User: Which surface does the binder cover on this DUF305 domain-containing protein from Actinopolyspora?

Target: MTVDFPPRIGRDTPAGNVDRRTLLRLSALATLSPVLLSCSGAAEPDPDPLVELAETARADAELARATAESHPELAESARVVANARDEHAAELRREIDRLTGGGSTRTSTAPTERQGTAAGSEQAAERLRAALHEAQRQAARTVPELSGYRAGLAGSVSAGCAGLRELVA

Starting binder: MTKEELKEKMEETVKELIKGKSEKMKKVIQAAFDAFKDFLKRIKNNEETEEDFAAMFKKFVKQFKRFV

Predicted structure:
Amino acid sequence: MTVDFPPRIGRDTPAGNVDRRTLLRLSALATLSPVLLSCSGAAEPDPDPLVELAETARADAELARATAESHPELAESARVVANARDEHAAELRREIDRLTGGGSTRTSTAPTERQGTAAGSEQAAERLRAALHEAQRQAARTVPELSGYRAGLAGSVSAGCAGLRELVA
Amino acid sequence: MTKEELKEKMEETVKELIKGKSEKMKKVIQAAFDAFKDFLKRIKNNEETEEDFAAMFKKFVKQFKRFV
């Protein structure tokens, strides 16, 4: 099976771009999340509702950082979002740890949101706003389950997301 | 601090924060504080919740100022 082709094709073929892009998308989607979620014992009788808020904040920060790298027109706003959502995650995690005495319930679901090849920064901004809108609603839904300081923390996260959403507009 | 007093303090805080800001930043500030007001409406009741209002608000303002 020798390939003796005419010399007019002596250069490298540029045909690999499509295959690599397709391969990257498939690889990025599948590999890590299911294993960690499956290993999380749902044996804990009392899941802390702040855990989901902290996970969402971390995912938003990752999305915002990816947005800043891919879309220079959005980079300033997206970095503000990333920093703010990182701070939300840190505060939520601090409160989670305070109640559990330091036993961290780590959820390492690192959503890989690298598929955002928007035709411009408009779609990227819309993705980020949609994530912030969902985060705002998620935190607001959690408030009635909480009281005292914890309700205030969730409420402030929700309010922060509302402002961040306008910032990306 | 009562819920009513907190609402008045929120309006004053917004007025101070928007001074000299662009129209976009005024919208950002207003959206965040409107959402915080909605959060206060969702909290019903009792004396413990009202005693936490000032602490909740101070924490919210402190975090939010890092954006401004």

Expert: A mostly helical one. The binder's second and third helices lie over a stretch rich in glycine and alanine, from target Val143 to Leu167, and reach a neighbouring helix bearing Glu87 and Glu91. All structures and binding effects here are computed, not measured.

User: After K27R/D52E, does predicted binding go down?

Expert: No, it goes up, and this mutant becomes the current lead. Binder Lys27 only grazes target Glu166, whereas arginine forms a salt bridge with it. Binder Glu52, longer than aspartate, keeps the contact with target Gly148 and reaches Tyr149, hydrogen bonding to its backbone. Either replacement could be responsible.

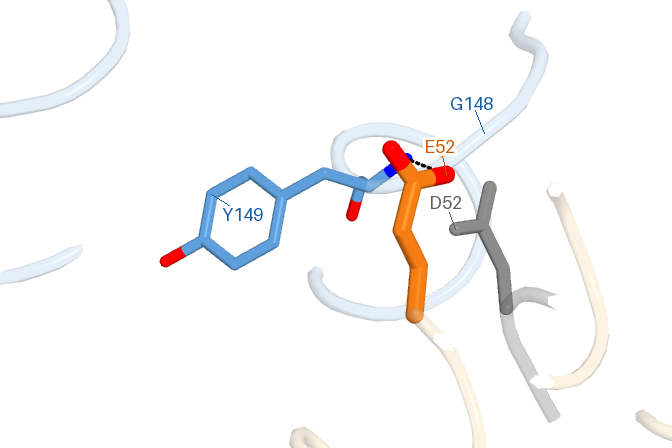
D52E beside target Gly148 and Tyr149, with the old side chain gray, the new one orange and target residues blue. Each close-up shows one of several predicted models, with close polar atoms joined by dashes; some don't hold up in repeat predictions, and the text doesn't count them.

User: Would F53Y count as affinity-maturing?

Expert: No, predicted affinity stays flat, so the lead stands. Binder Phe53 rests on target Ala151 and Gly152, while tyrosine finds no lasting contact. Small gains elsewhere may compensate, or the original contact may matter little.

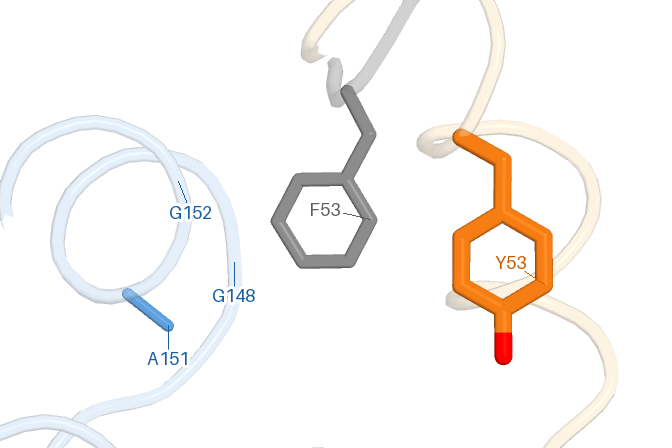
F53Y with target Gly148, Ala151 and Gly152.

User: Does K24R/N46Q/K59L favour or disfavour binding?

Expert: It favours predicted binding, and all three replacements enter the current lead. Binder Lys59 gives up a salt bridge to target Glu91, and leucine settles against Tyr149 and Leu153, plausible partners for a nonpolar side chain. Binder Arg24 still touches target Leu167, though without lysine's backbone hydrogen bond in this model. In the binder's loop, Gln46 brushes target Leu146, where asparagine has no stable partner. Their separate contributions are unknown.

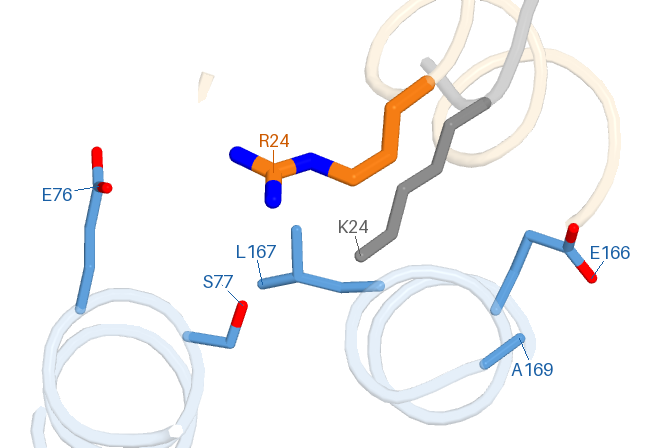
K24R with target Ser77, Glu166 and Leu167.

User: Does Q63E weaken binding?

Expert: No, it is predicted to strengthen it, and Glu63 joins the current lead. Binder Gln63 only skims target His88 and its surroundings. Glutamate hydrogen bonds to His88 and fits against both it and Ser156, which apparently outweighs the like charge of nearby target Glu91. Binder Arg42 also gains a hydrogen bond to the backbone of target Ala140.

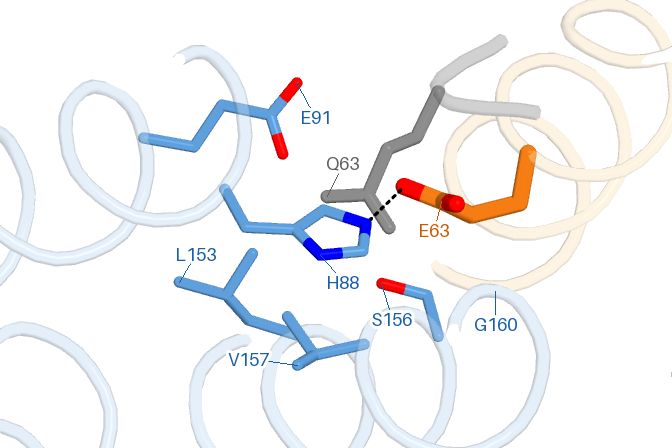
Q63E with target His88, Glu91 and Ser156.

User: Does A31Y mature affinity?

Expert: No, computed affinity is about the same, and the lead keeps alanine. At binder position 31, both residues touch target Ala162 and Glu166. The ring seems to fit without finding a new partner.

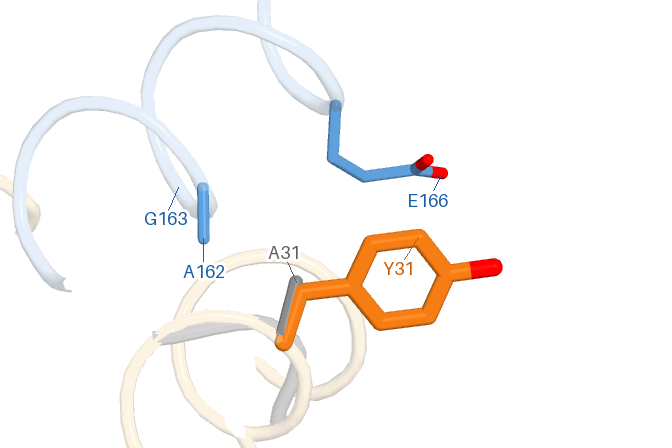
A31Y with target Ala162, Gly163 and Glu166.

User: Which way does F39L/E63V move binding?

Expert: It strongly disfavours binding in the prediction and is dropped. Binder Phe39 covers target Val143, Ala151, Gly152 and Gly155; leucine picks up Ala140 but leaves Ala151 and Gly152. Binder Val63 cannot form glutamate's hydrogen bond and hardly reaches target His88 or Ser156. Both losses probably hurt, in unknown proportions.

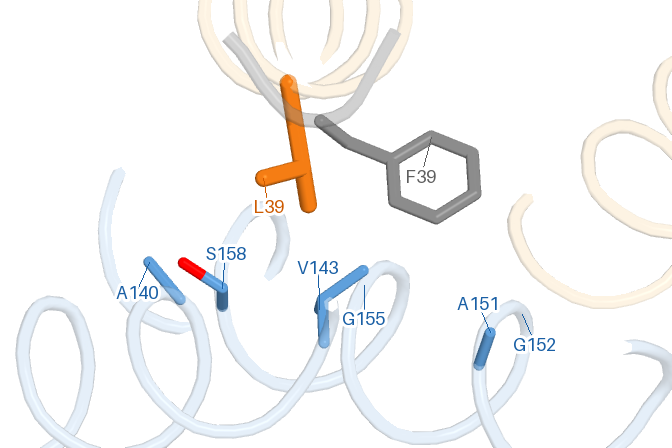
F39L with target Val143, Ala151, Gly152 and Gly155.

User: Does binding fall with E52A?

Expert: No, predicted binding stays level, and the lead is unchanged. Binder Glu52 leans on target Gly148, which alanine scarcely reaches. Its earlier hydrogen bond to target Tyr149 is already absent from the lead, so there may be little to lose.

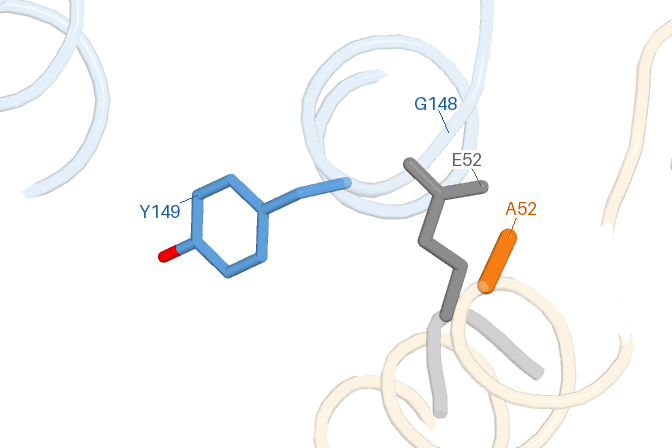
E52A with target Gly148 and Tyr149.

User: Is A55I an affinity-maturing replacement?

Expert: No, modelled affinity holds steady, so it is not kept. Binder Ile55 sits against target Tyr149, which alanine only grazes, but binder Leu59 loses target Leu153. The two effects may cancel.

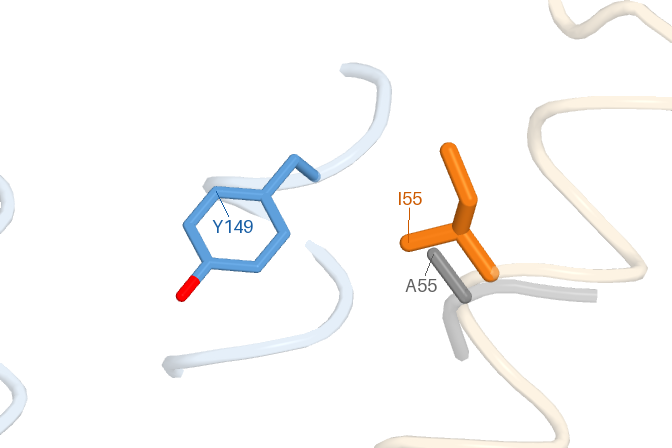
A55I beside target Tyr149.

User: Does V28A/F67L help or hinder binding?

Expert: Neither, as predicted, and the lead stays. At binder position 28, alanine keeps target Gly163 and Leu167 but loses Glu166. At binder position 67, leucine keeps target Gly163 and Leu164 and trades Gly160 for Leu167. A nonaromatic hydrophobic side chain appears adequate there.

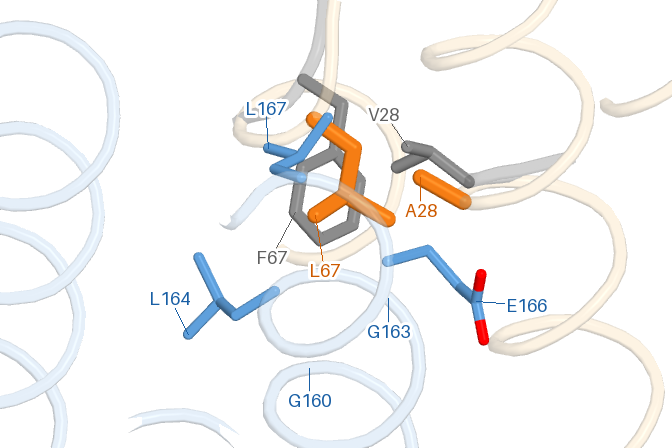
V28A/F67L with target Gly160, Gly163, Leu164, Glu166 and Leu167.

User: Does V28A alone lower binding?

Expert: No, it stays level in the prediction, and the lead retains valine. Binder Ala28 now touches only target Gly163. Binder Met25 and Arg27 take up target Leu167 and Glu166, perhaps covering for the smaller side chain.

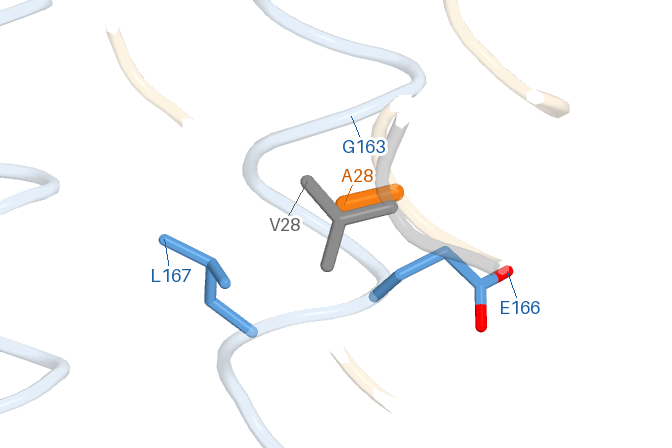
V28A with target Gly163, Glu166 and Leu167.

User: Would F39Y/F60L/F67A mature affinity?

Expert: No, it sharply erodes predicted affinity and is set aside. Binder Tyr39 preserves phenylalanine's contacts. Binder Leu60, however, keeps target Ser156 while losing Gly155 and Ala159, and binder Ala67 lets go of target Gly160, Gly163 and Leu164. Glycines leave helix backbone exposed for broad side chains to cover, so shrinking these two is the likeliest cause, though a cost from tyrosine's hydroxyl cannot be excluded.

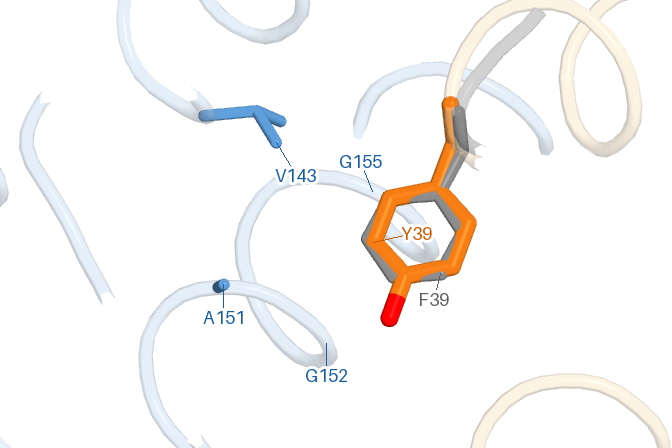
F39Y with target Val143, Ala151, Gly152 and Gly155.

User: Is R24F/A32V favourable or unfavourable for binding?

Expert: It is predicted to be neither, leaving the lead in place. In the lead, binder Arg24 hydrogen bonds to the backbone of target Leu167; phenylalanine keeps only the packing. Binder Val32 meets target Ala159 more fully than alanine does. These may balance, or both may be minor.

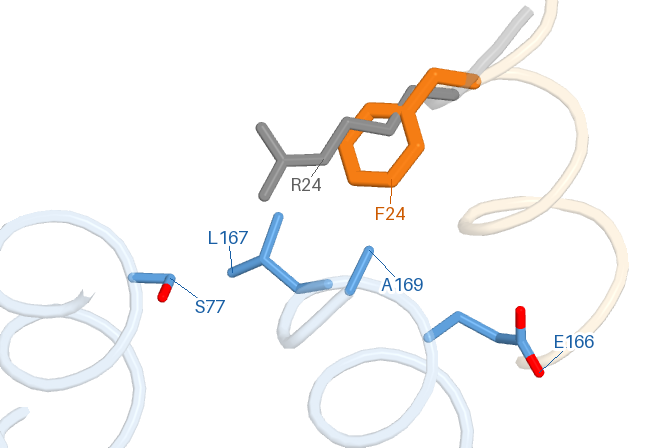
R24F with target Ser77, Glu166 and Leu167.

User: Does binding drop after R24M/R42F/K62I?

Expert: No, computed binding is roughly level, and the lead stands. Binder Met24 and Phe42 stay against target Leu167 and Ala140 respectively, without the arginines' backbone hydrogen bonds. Binder Ile62 loses lysine's salt bridge to target Glu91, but also its possible repulsion from Arg94. These polar links appear dispensable in this combination.

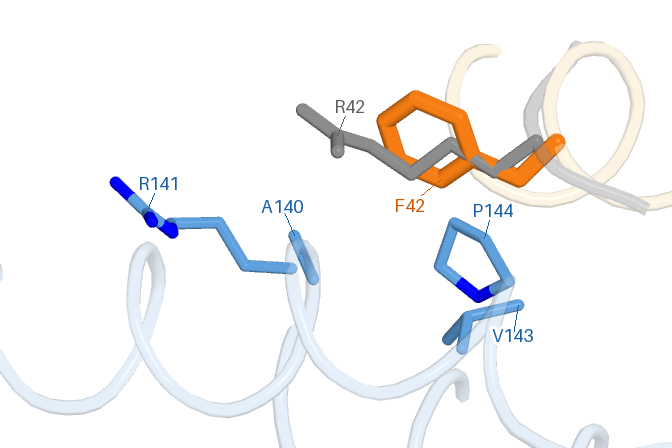
R42F with target Ala140, Val143 and Pro144.

User: Does R42I improve affinity?

Expert: No, predicted affinity is flat, so arginine remains. Binder Ile42 loses target Ala140, hydrogen bond included, but still lies against Val143 and Pro144. Nonpolar contact seems sufficient here.

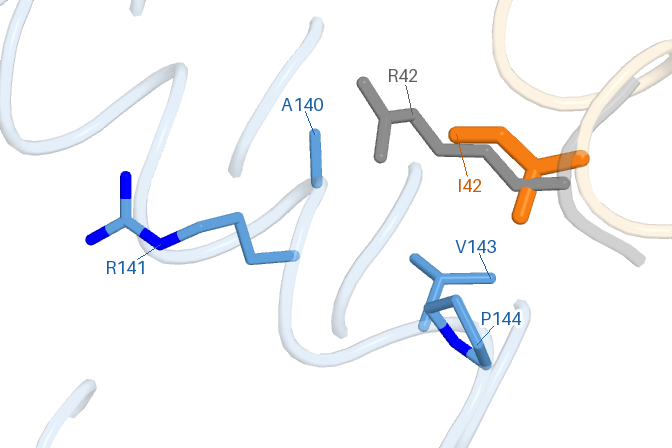
R42I with target Ala140, Val143 and Pro144.

User: What does D38S/F60T do to binding?

Expert: It disfavours predicted binding and is not adopted. Binder Asp38 has only a glancing contact with target Ala140 for serine to lose. Binder Phe60 spans target Gly155, Ser156 and Ala159, while threonine just brushes Ser156. Losing that ring is the more probable cause, although it is not isolated.

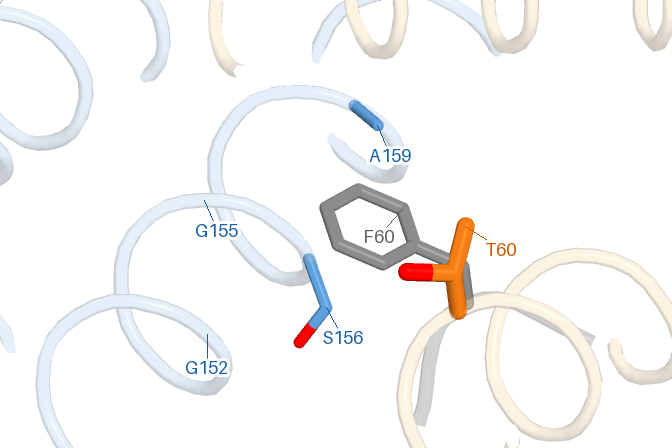
F60T with target Gly155, Ser156 and Ala159.

User: Does E8A/V28A/E48F reduce binding?

Expert: No, modelled binding stays level, and the lead is unchanged. Binder position 8 has no stable target contact with either residue, and Ala28 again keeps only target Gly163. In the binder's loop, Phe48 exchanges glutamate's hydrogen bond to the backbone of target Gly148 for added contact with Ala151, possibly an even trade.

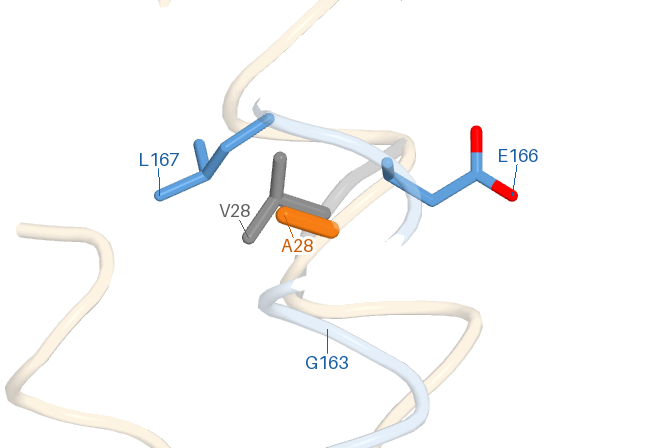
V28A with target Gly163, Glu166 and Leu167.

User: Would A32L/M56N/L59M be affinity-maturing?

Expert: No, it erodes predicted affinity and is dropped. Binder Leu32 reaches target Ala159, as valine does, and binder Met59 keeps leucine's contacts with target Tyr149, Gly152 and Leu153. Binder Asn56, shorter and more polar than methionine, holds target Gly152 but loses Gly148. That makes it a suspect, though the contacts alone cannot rule out the other two.

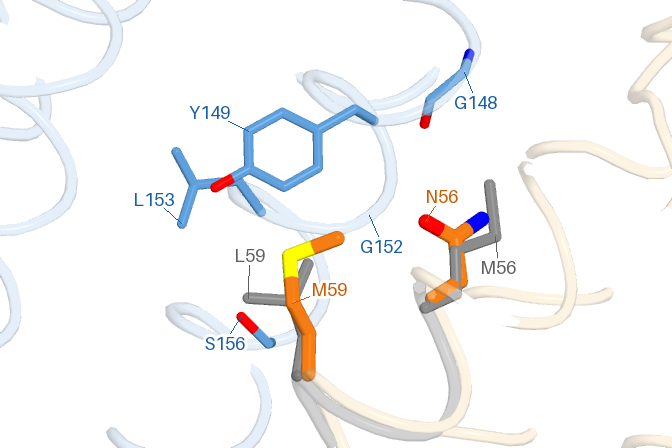
M56N/L59M with target Gly148, Tyr149, Gly152 and Leu153.

User: Which design is best overall, and what does this target want?

Expert: The current lead, carrying K24R/K27R/N46Q/D52E/K59L/Q63E, is predicted to bind far better than the start, with a confidently modelled interface.

Final binder: MTKEELKEKMEETVKELIKGKSERMKRVIQAAFDAFKDFLKRIKNQEETEEEFAAMFKLFVKEFKRFV

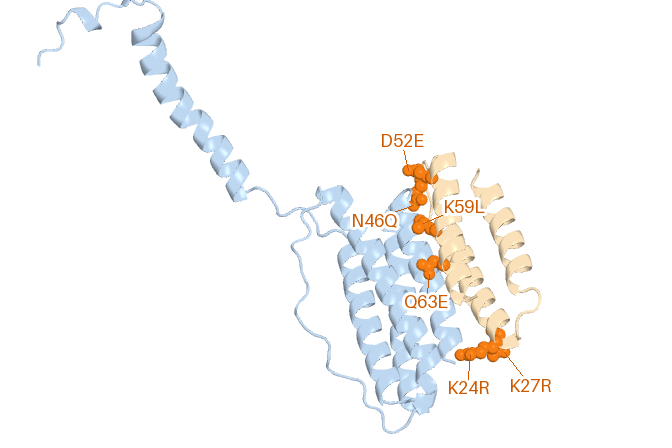
The final complex, with the target pale blue, the binder pale orange and side chains that differ from the start as orange spheres.

The predictions favour broad hydrophobic side chains over the target's small helical residues: binder Phe39 across Val143, Ala151, Gly152 and Gly155, Phe60 over Gly155, Ser156 and Ala159, and phenylalanine or leucine at binder position 67 against Gly163 and Leu164. Binder Met56 and Leu59 extend this cover toward target Gly148, Tyr149 and Leu153. The evidence for these positions comes from combined replacements.

The clearest single preference is glutamate at binder position 63, hydrogen bonding to target His88. Beside it, binder Arg66 pairs with target Glu87 and Glu91, though it is never varied. Binder positions 24, 28, 42 and 52 tolerate changes, and extra bulk at 31 or 55 brings no predicted gain. What the predictions argue against is shrinking the central hydrophobic side chains, making them polar, or giving up the hydrogen bond to target His88.